User: The target is the cupin domain-containing (S)-ureidoglycine aminohydrolase protein from Pseudomonadota, possibly just one domain of it: MTIRVFQAVTQQQLTDLKIPETTAFLDDLGSSGNPQAPIAAGLFRMGQGEAMPYTYEFDEFKLVLEGEMTVTEEAGTVHELKAGDLIQFSAGAKVKFSSRSSGLAFYVAQR

The starting minibinder has 69 residues: RIYSYSEILELARRDPALRRLIRETMAEFAARLGLDIDDPGGQERLRRNFSGFSVFPRAWYFAQRYLEQ

This is the structural model for those sequences.
């Protein structure tokens, strides 16, 4: 199969990460399946709550599709993102994700 | 301090309680995917799938709390 269509993905219910005091949901939608140069794409949704820590051991681009997301670097730098904003993470990045209201992002990662 | 997943896996090699915690917080998805944190192949699959499996960020959260105690 060389072409796949994923219909209406922004309306898909995502899996609750079940992290205490955090409102975060995430699912991969699909992957390339190529072990030499794998890529995976998916959706990440946050609501209000405690920030979710996350570390990158791969490269990723994340595009905010709806709402707002805050990315806070381990050193304290804060990036406020809104719909239409794209952020790139490189392997080694250590961050916390949060939202002041809610947000939905699409990502593609080399994994 | 935020630990990377590789750092947590390295620490878990020497800490059976941390290893059990990671396994338990991932249990449902780890079983379906055939993942074993004690196996180098399982560790590589976990590294490759950090954001793709809903249980893996959960395991990080609990491991972070454990290491901060």
């Amino acid at each position: 199969m060389t072409i796949r269509v994923f219909q209406a993905v922004t309306q898909q219910q995502l899996t609750d990460l079940k992290i205490p005091e955090t409102t975060a949901f995430l699912d991969d939608l699909g992957s390339s399946g190529n072990p030499q140069a794998p890529i995976a794409a998916g959706l990440f949704r946050m609501g209000q709550g405690e920030a979710m820590p996350y570390t990158y051991e791969f490269d990723e681009f994340k595009l905010v599709l709806e709402g707002e997301m805050t990315v806070t670097e381990e050193a304290g730098t804060v990036h406020e993102l809104k719909a239409g904003d794209l952020i790139q993470f490189s392997a080694g990045a250590k961050v916390k994700f949060s939202s002041r209201s809610s947000g939905l992002a699409f990502y593609v990662a080399q994994r | 301090r935020i630990y990377s997943y590789s750092e947590i896996l390295e620490l878990a090699r020497r800490d059976p309680a941390l290893r059990r915690l990671i396994r338990e917080t991932m249990a449902e998805f780890a079983a379906r995917l055939g993942l074993d944190i004690d196996d180098p192949g399982g560790q590589e699959r976990l590294r490759r799938n950090f954001s793709g499996f809903s249980v893996f960020p959960r395991a990080w959260y609990f491991a972070q709390r454990y290491l901060e105690q």

Where do they meet?

Reply: Every structure and effect described here is predicted, with no measurements behind it. The binder's N-terminal loop and helix 1 meet target T55, E57, E74 and the strand around K94. Its helix 4 lies against target L17 through P20, M52 and Y54. Each design mutates the template, meaning the best design so far.

User: Would you expect F50L with S51P to help this binder engage the target?

Reply: No, predicted engagement seems unaffected, so the template stays. Binder F50, in a loop, grazes target F58 and R111, while S51 in helix 4 has a backbone hydrogen bond with target Y54. Neither replacement keeps a steady contact, which suggests the original contacts contribute little.

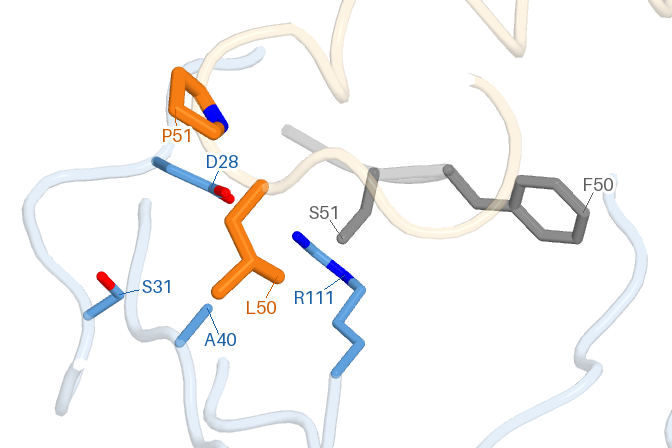
F50L and S51P near target D28 and R111, with the old binder overlaid on the new pose, old side chains gray, new ones orange and target residues blue. Throughout, dashed lines are the polar contacts of just the one model drawn; the text counts only contacts that most of the models share.

User: Up, down, or flat: binding after Y5F with S51E?

Reply: Flat in the prediction, and neither is kept. Binder Y5 in helix 1 has a backbone hydrogen bond with target T55, as binder S51 does with target Y54. The pair removes two hydroxyls and adds a charge, but its pose is too uncertain to describe new contacts.

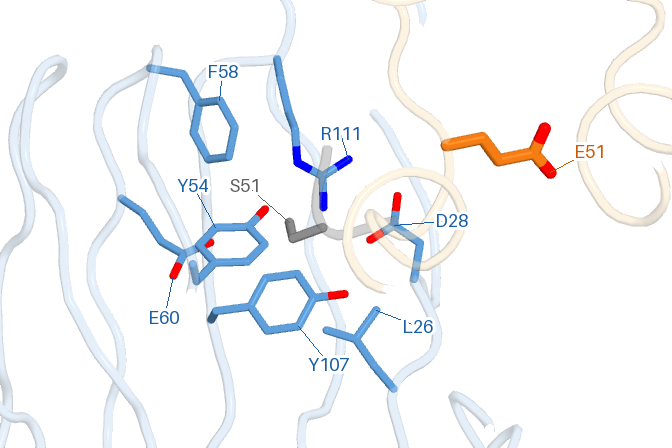
S51E laid onto the earlier pose, near target D28, Y54 and R111.

User: How does F50R change affinity for the target?

Reply: The prediction is that it raises it, making this the template. Where phenylalanine only brushes the surface, binder R50 rests against target R111 and makes a backbone hydrogen bond with it. Binder F53 also gains packing against target Y54. Both arginines are positive, so the benefit likely comes from fit and hydrogen bonding.

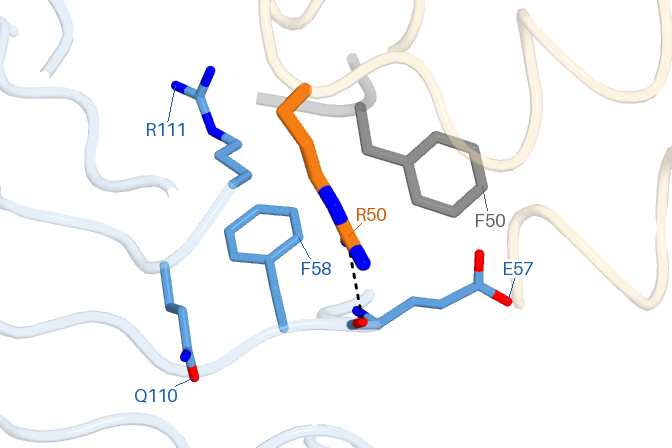
F50R near target F58 and R111, with the old binder overlaid on the new pose.

User: Verdict on F53E?

Reply: Neutral, as modelled, so F53 stays. This helix 4 ring sits among target L26, Y54, F58 and R111. Glutamate only skims target L26, D28 and R111, but binder Y3 gains a backbone hydrogen bond with target T55, which may offset some lost packing.

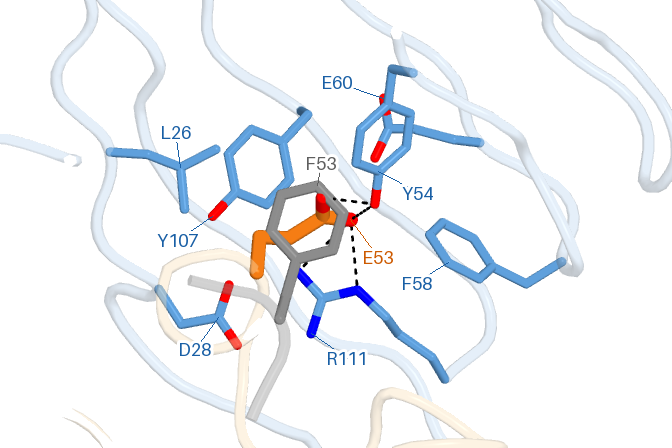
F53E among target L26, D28, Y54, F58 and R111.

User: Would you expect F53L to help?

Reply: No, computed engagement is about the same, and the template stands. Leucine remains hydrophobic but retains just a glancing contact with target L26. Together with the glutamate result, this suggests the ring's packing is dispensable in this template.

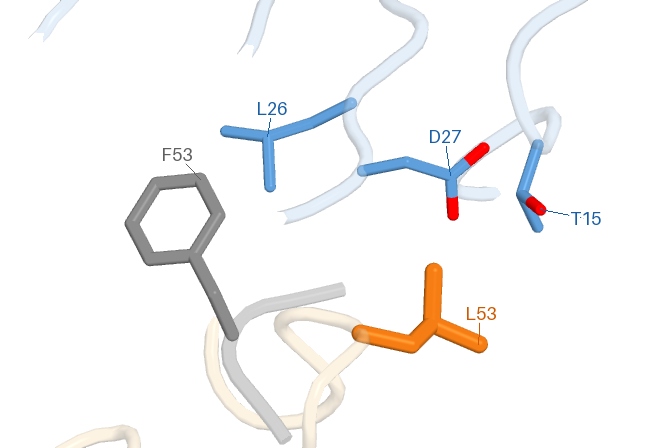
F53L near target T15, L26 and D27, with the old binder overlaid on the new pose.

User: Up, down, or flat: binding after W60R?

Reply: Flat, by prediction, so W60 stays. In helix 4, tryptophan lightly touches target Y54 and T55, whereas arginine lies against target P53. Binder I2 also gains target P53 but loses V95, and binder E7 loses its salt bridge to target K94. The gains and losses may cancel.

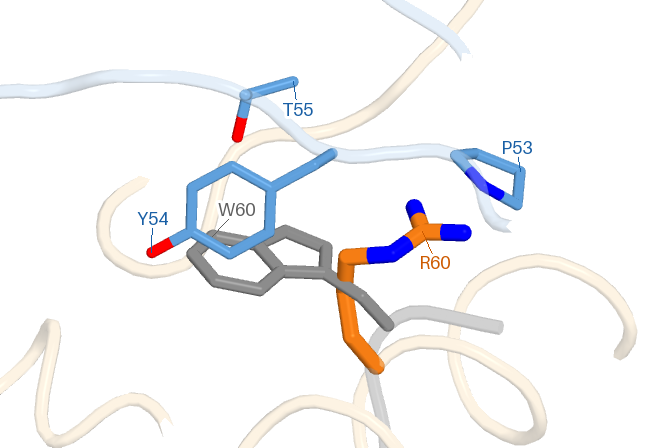
W60R beside target P53, Y54 and T55.

User: How does R58D change affinity?

Reply: It lowers predicted affinity sharply and is dropped. Binder R58 in helix 4 lies against target K18 and hydrogen bonds to its backbone. The variant has no reliable pose, but aspartate plausibly lacks both the reach and the hydrogen bond donors for that job.

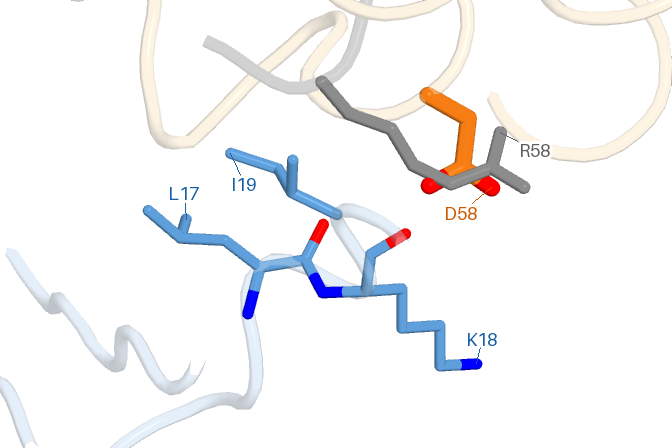
R58D beside target L17, K18 and I19.

User: Verdict on F62W?

Reply: Strongly detrimental in the prediction, so F62 stays. Its ring in helix 4 rests on target P20, a common aromatic pairing with proline. The larger indole may not fit there, though the variant's placement is too uncertain to confirm a clash.

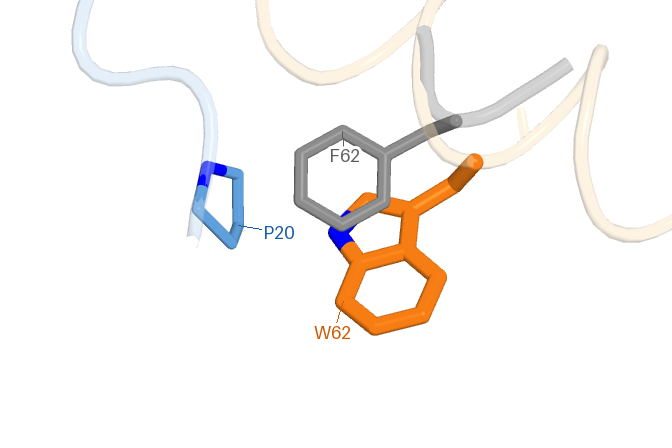
F62W beside target P20.

User: Would you expect R58W to help engagement?

Reply: No, it is expected to hinder it greatly, and R58 stays. No dependable pose emerges. Tryptophan offers bulk but probably cannot reproduce arginine's hydrogen bond to the target K18 backbone. With both a small acid and a large aromatic disfavored, a long, flexible donor seems important.

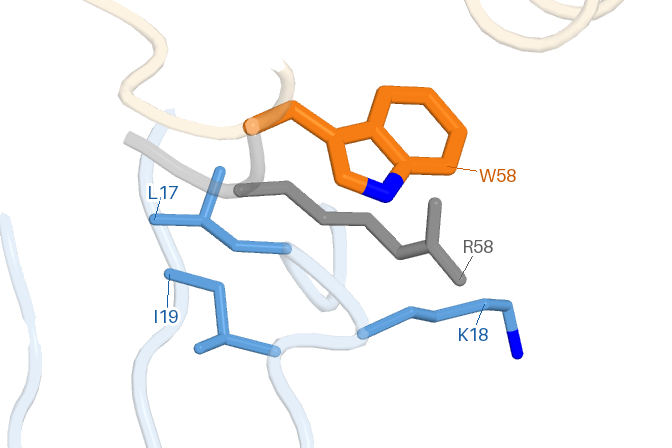
R58W near target L17, K18 and I19.

User: Up, down, or flat: binding after S6V?

Reply: Far down, as computed, so it is discarded. Binder S6 in helix 1 holds target E57 through backbone and side-chain hydrogen bonds. Valine's contacts are uncertain, but replacing a hydroxyl with a branched hydrocarbon likely leaves that carboxylate poorly satisfied.

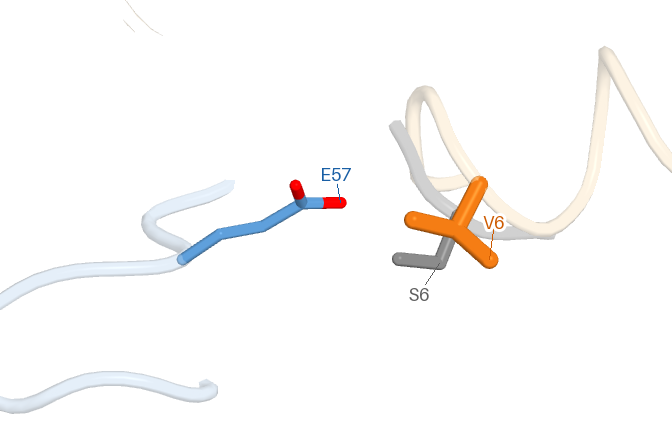
S6V beside target E57.

User: How do I2Y and R47T together change affinity?

Reply: They lower modelled affinity, and neither is kept. Binder I2, in the opening loop, nestles against target E74, K94, V95 and K96, with backbone hydrogen bonds to E74 and K94. Binder R47 in helix 3 only grazes target E57 in this template. Tyrosine may crowd the isoleucine's site, but the pose is unresolved and either mutation could be responsible.

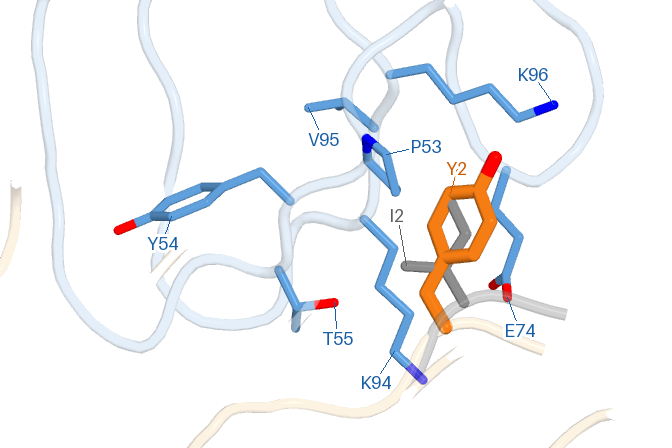
I2Y among target E74, K94, V95 and K96.

User: Verdict on S54M with R58Q?

Reply: Detrimental, by prediction, so the template stands. In helix 4, S54 brushes target L17 and L26, while R58 holds the target K18 backbone. The variant cannot be placed reliably. Glutamine is shorter than arginine and uncharged, which fits the other losses at position 58, although methionine's bulk may also contribute.

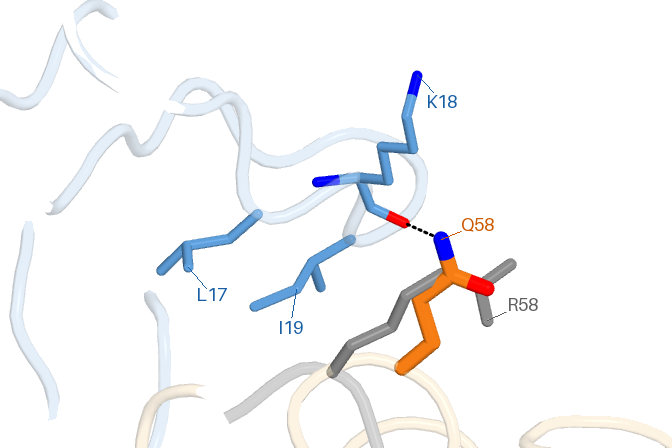
R58Q beside target L17, K18 and I19.

User: Would you expect Y5P with F29I to help?

Reply: Yes, the pair is predicted to help and enters the template. In helix 1, Y5 packs against target Y54 and has a backbone hydrogen bond with T55, whereas P5 sits against target T55 and E57. In helix 2, F29 contacts target L17 and K18, while I29 keeps only K18.

Elsewhere, binder R32 gains packing with target K18, binder R50 with target L29, and binder S51 hydrogen bonds to target D27. Binder I2 loses target V95, binder F53 loses target Y54, and binder E28 loses its salt bridge to target K18. The binder seems to resettle, and neither mutation can take sole credit.

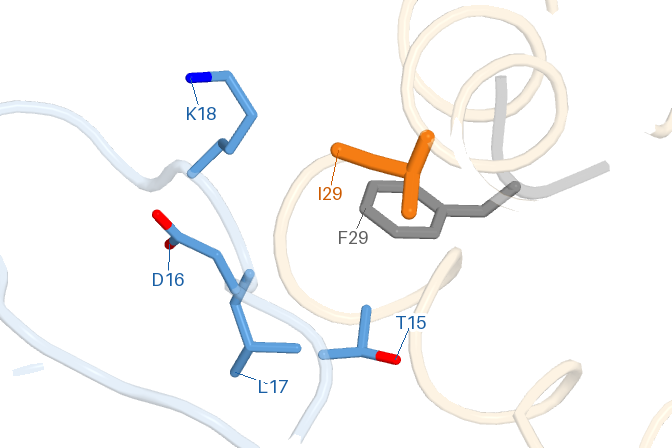
F29I near target T15, D16, L17 and K18.

User: Up, down, or flat: binding after P57V?

Reply: Up by a large predicted margin, giving a new template. In helix 4, proline touches target L17, while valine packs against target L26. Binder I2 gains target Y54 and V95, plus a backbone hydrogen bond with T55, and binder R1 no longer sits near the like charge of target K94. Binder R50 loses target L29, and binder S54 its hydrogen bond to target D27. Valine stays hydrophobic and restores the backbone NH that proline lacks, perhaps letting the helix seat better.

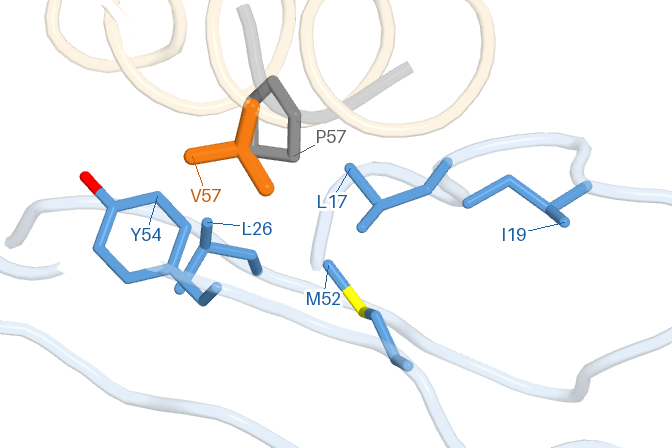
P57V among target L17, L26, M52 and Y54.

User: How do R32E and F53H change affinity?

Reply: They leave predicted affinity about unchanged and are not adopted. In helix 2, E32 replaces a like-charge contact with target K18 by a salt bridge. Binder H53 keeps target F58 and R111 and adds a hydrogen bond to R111, but loses L26. Binder I29 and V57 gain target L17 and Y54 respectively, while binder I2 loses its backbone bond with target T55. These trades may balance.

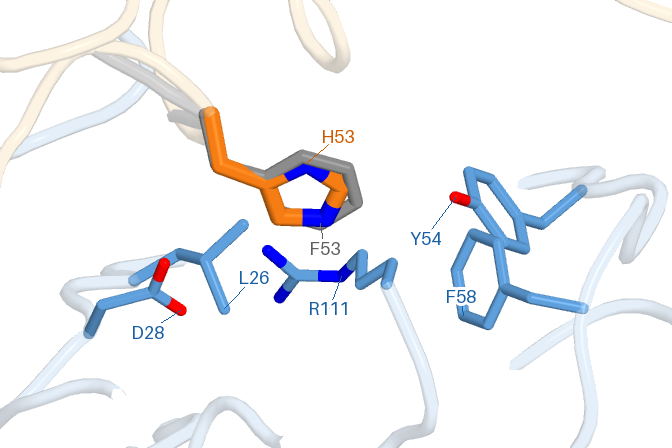
F53H near target L26, F58 and R111.

User: Verdict on I29L with R32E?

Reply: Beneficial, as modelled, and both helix 2 mutations join the template. Binder position 29 shifts its packing from target K18 to T15, and binder E32 again forms a salt bridge with target K18 in place of arginine's like charge. Binder S54 loses its contact with target T15. Charge matching plausibly helps, but R32E also appears in a neutral pair, so the credit belongs to the combination.

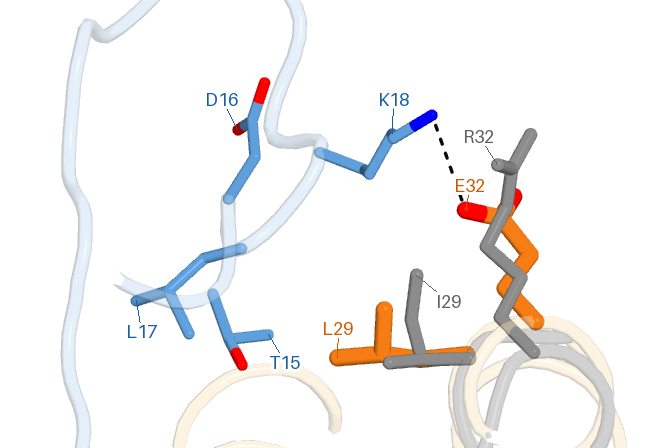
I29L and R32E near target T15 and K18.

User: Would you expect E10R to help engagement?

Reply: No, it seems unaffected in the prediction, so E10 stays. Neither side chain at this helix 1 position makes a lasting target contact, which probably explains why the charge reversal is tolerated.

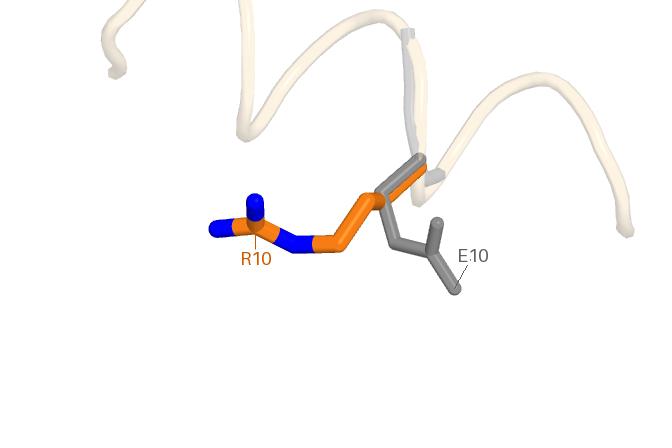
E10R, with no target residue close enough to draw.

User: Up, down, or flat: binding after E32Q with R50N?

Reply: Flat, as computed, and the template is retained. Binder Q32 trades the salt bridge to target K18 for packing. In the loop, N50 keeps R50's backbone-to-backbone hydrogen bond with target D28 and loses the bond to target Q12. It also packs against target D28 and L29 and hydrogen bonds to the latter's backbone, possibly compensating.

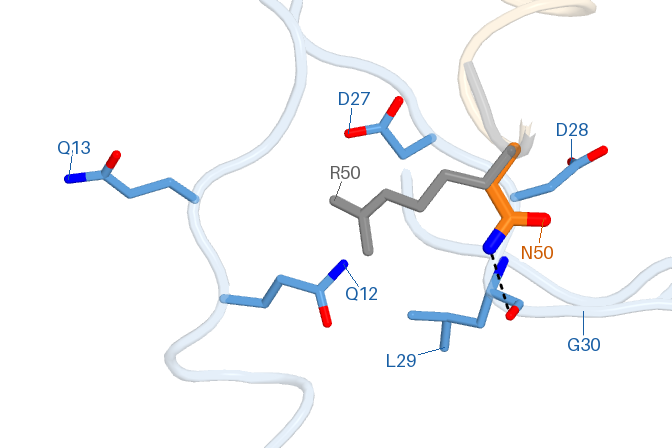
R50N near target Q12, D28 and L29.

User: Which design is best overall?

Reply: The template carrying Y5P, F29L, R32E, F50R and P57V is predicted to bind far better than the start, with a confidently modelled interface: RIYSPSEILELARRDPALRRLIRETMAELAAELGLDIDDPGGQERLRRNRSGFSVFVRAWYFAQRYLEQ

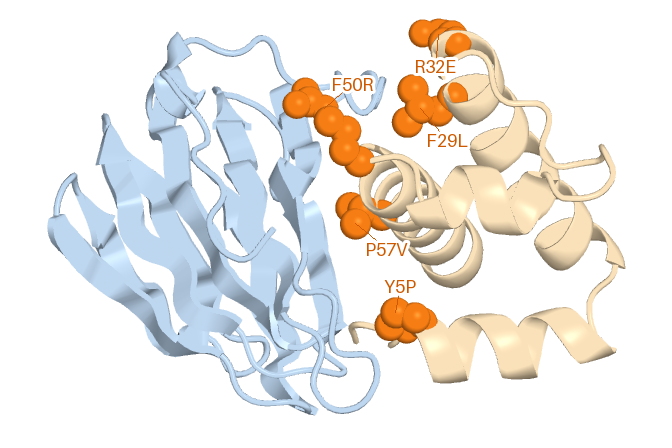
The whole final complex, with the target pale blue, the binder pale orange and side chains that differ from the start as orange spheres.

User: What does this target want from a binder?

Reply: At the N-terminus, the predictions favor aliphatic I2 against the target strands around Y54 and V95, with backbone hydrogen bonds to target T55, E74 and K94. They also favor a small hydroxyl at binder position 6 for target E57.

In helix 4, they favor valine over proline at 57 against target L26, arginine at 58 for the backbone of target L17 and K18, and phenylalanine at 62 against target I19 and P20. Binder Y61 and R65 also reach target E21, though neither is tested by mutation.

Loop position 50 appears to suit a polar residue that permits backbone hydrogen bonding. Binder P5, L29 near target T15, and E32 opposite target K18 are supported only in combinations, and that salt bridge seems replaceable. Binder positions 10, 53 and 60 tolerate the substitutions tried.

The predictions argue against replacing R58, putting valine at 6 or enlarging F62 to tryptophan, and against combining I2Y with R47T.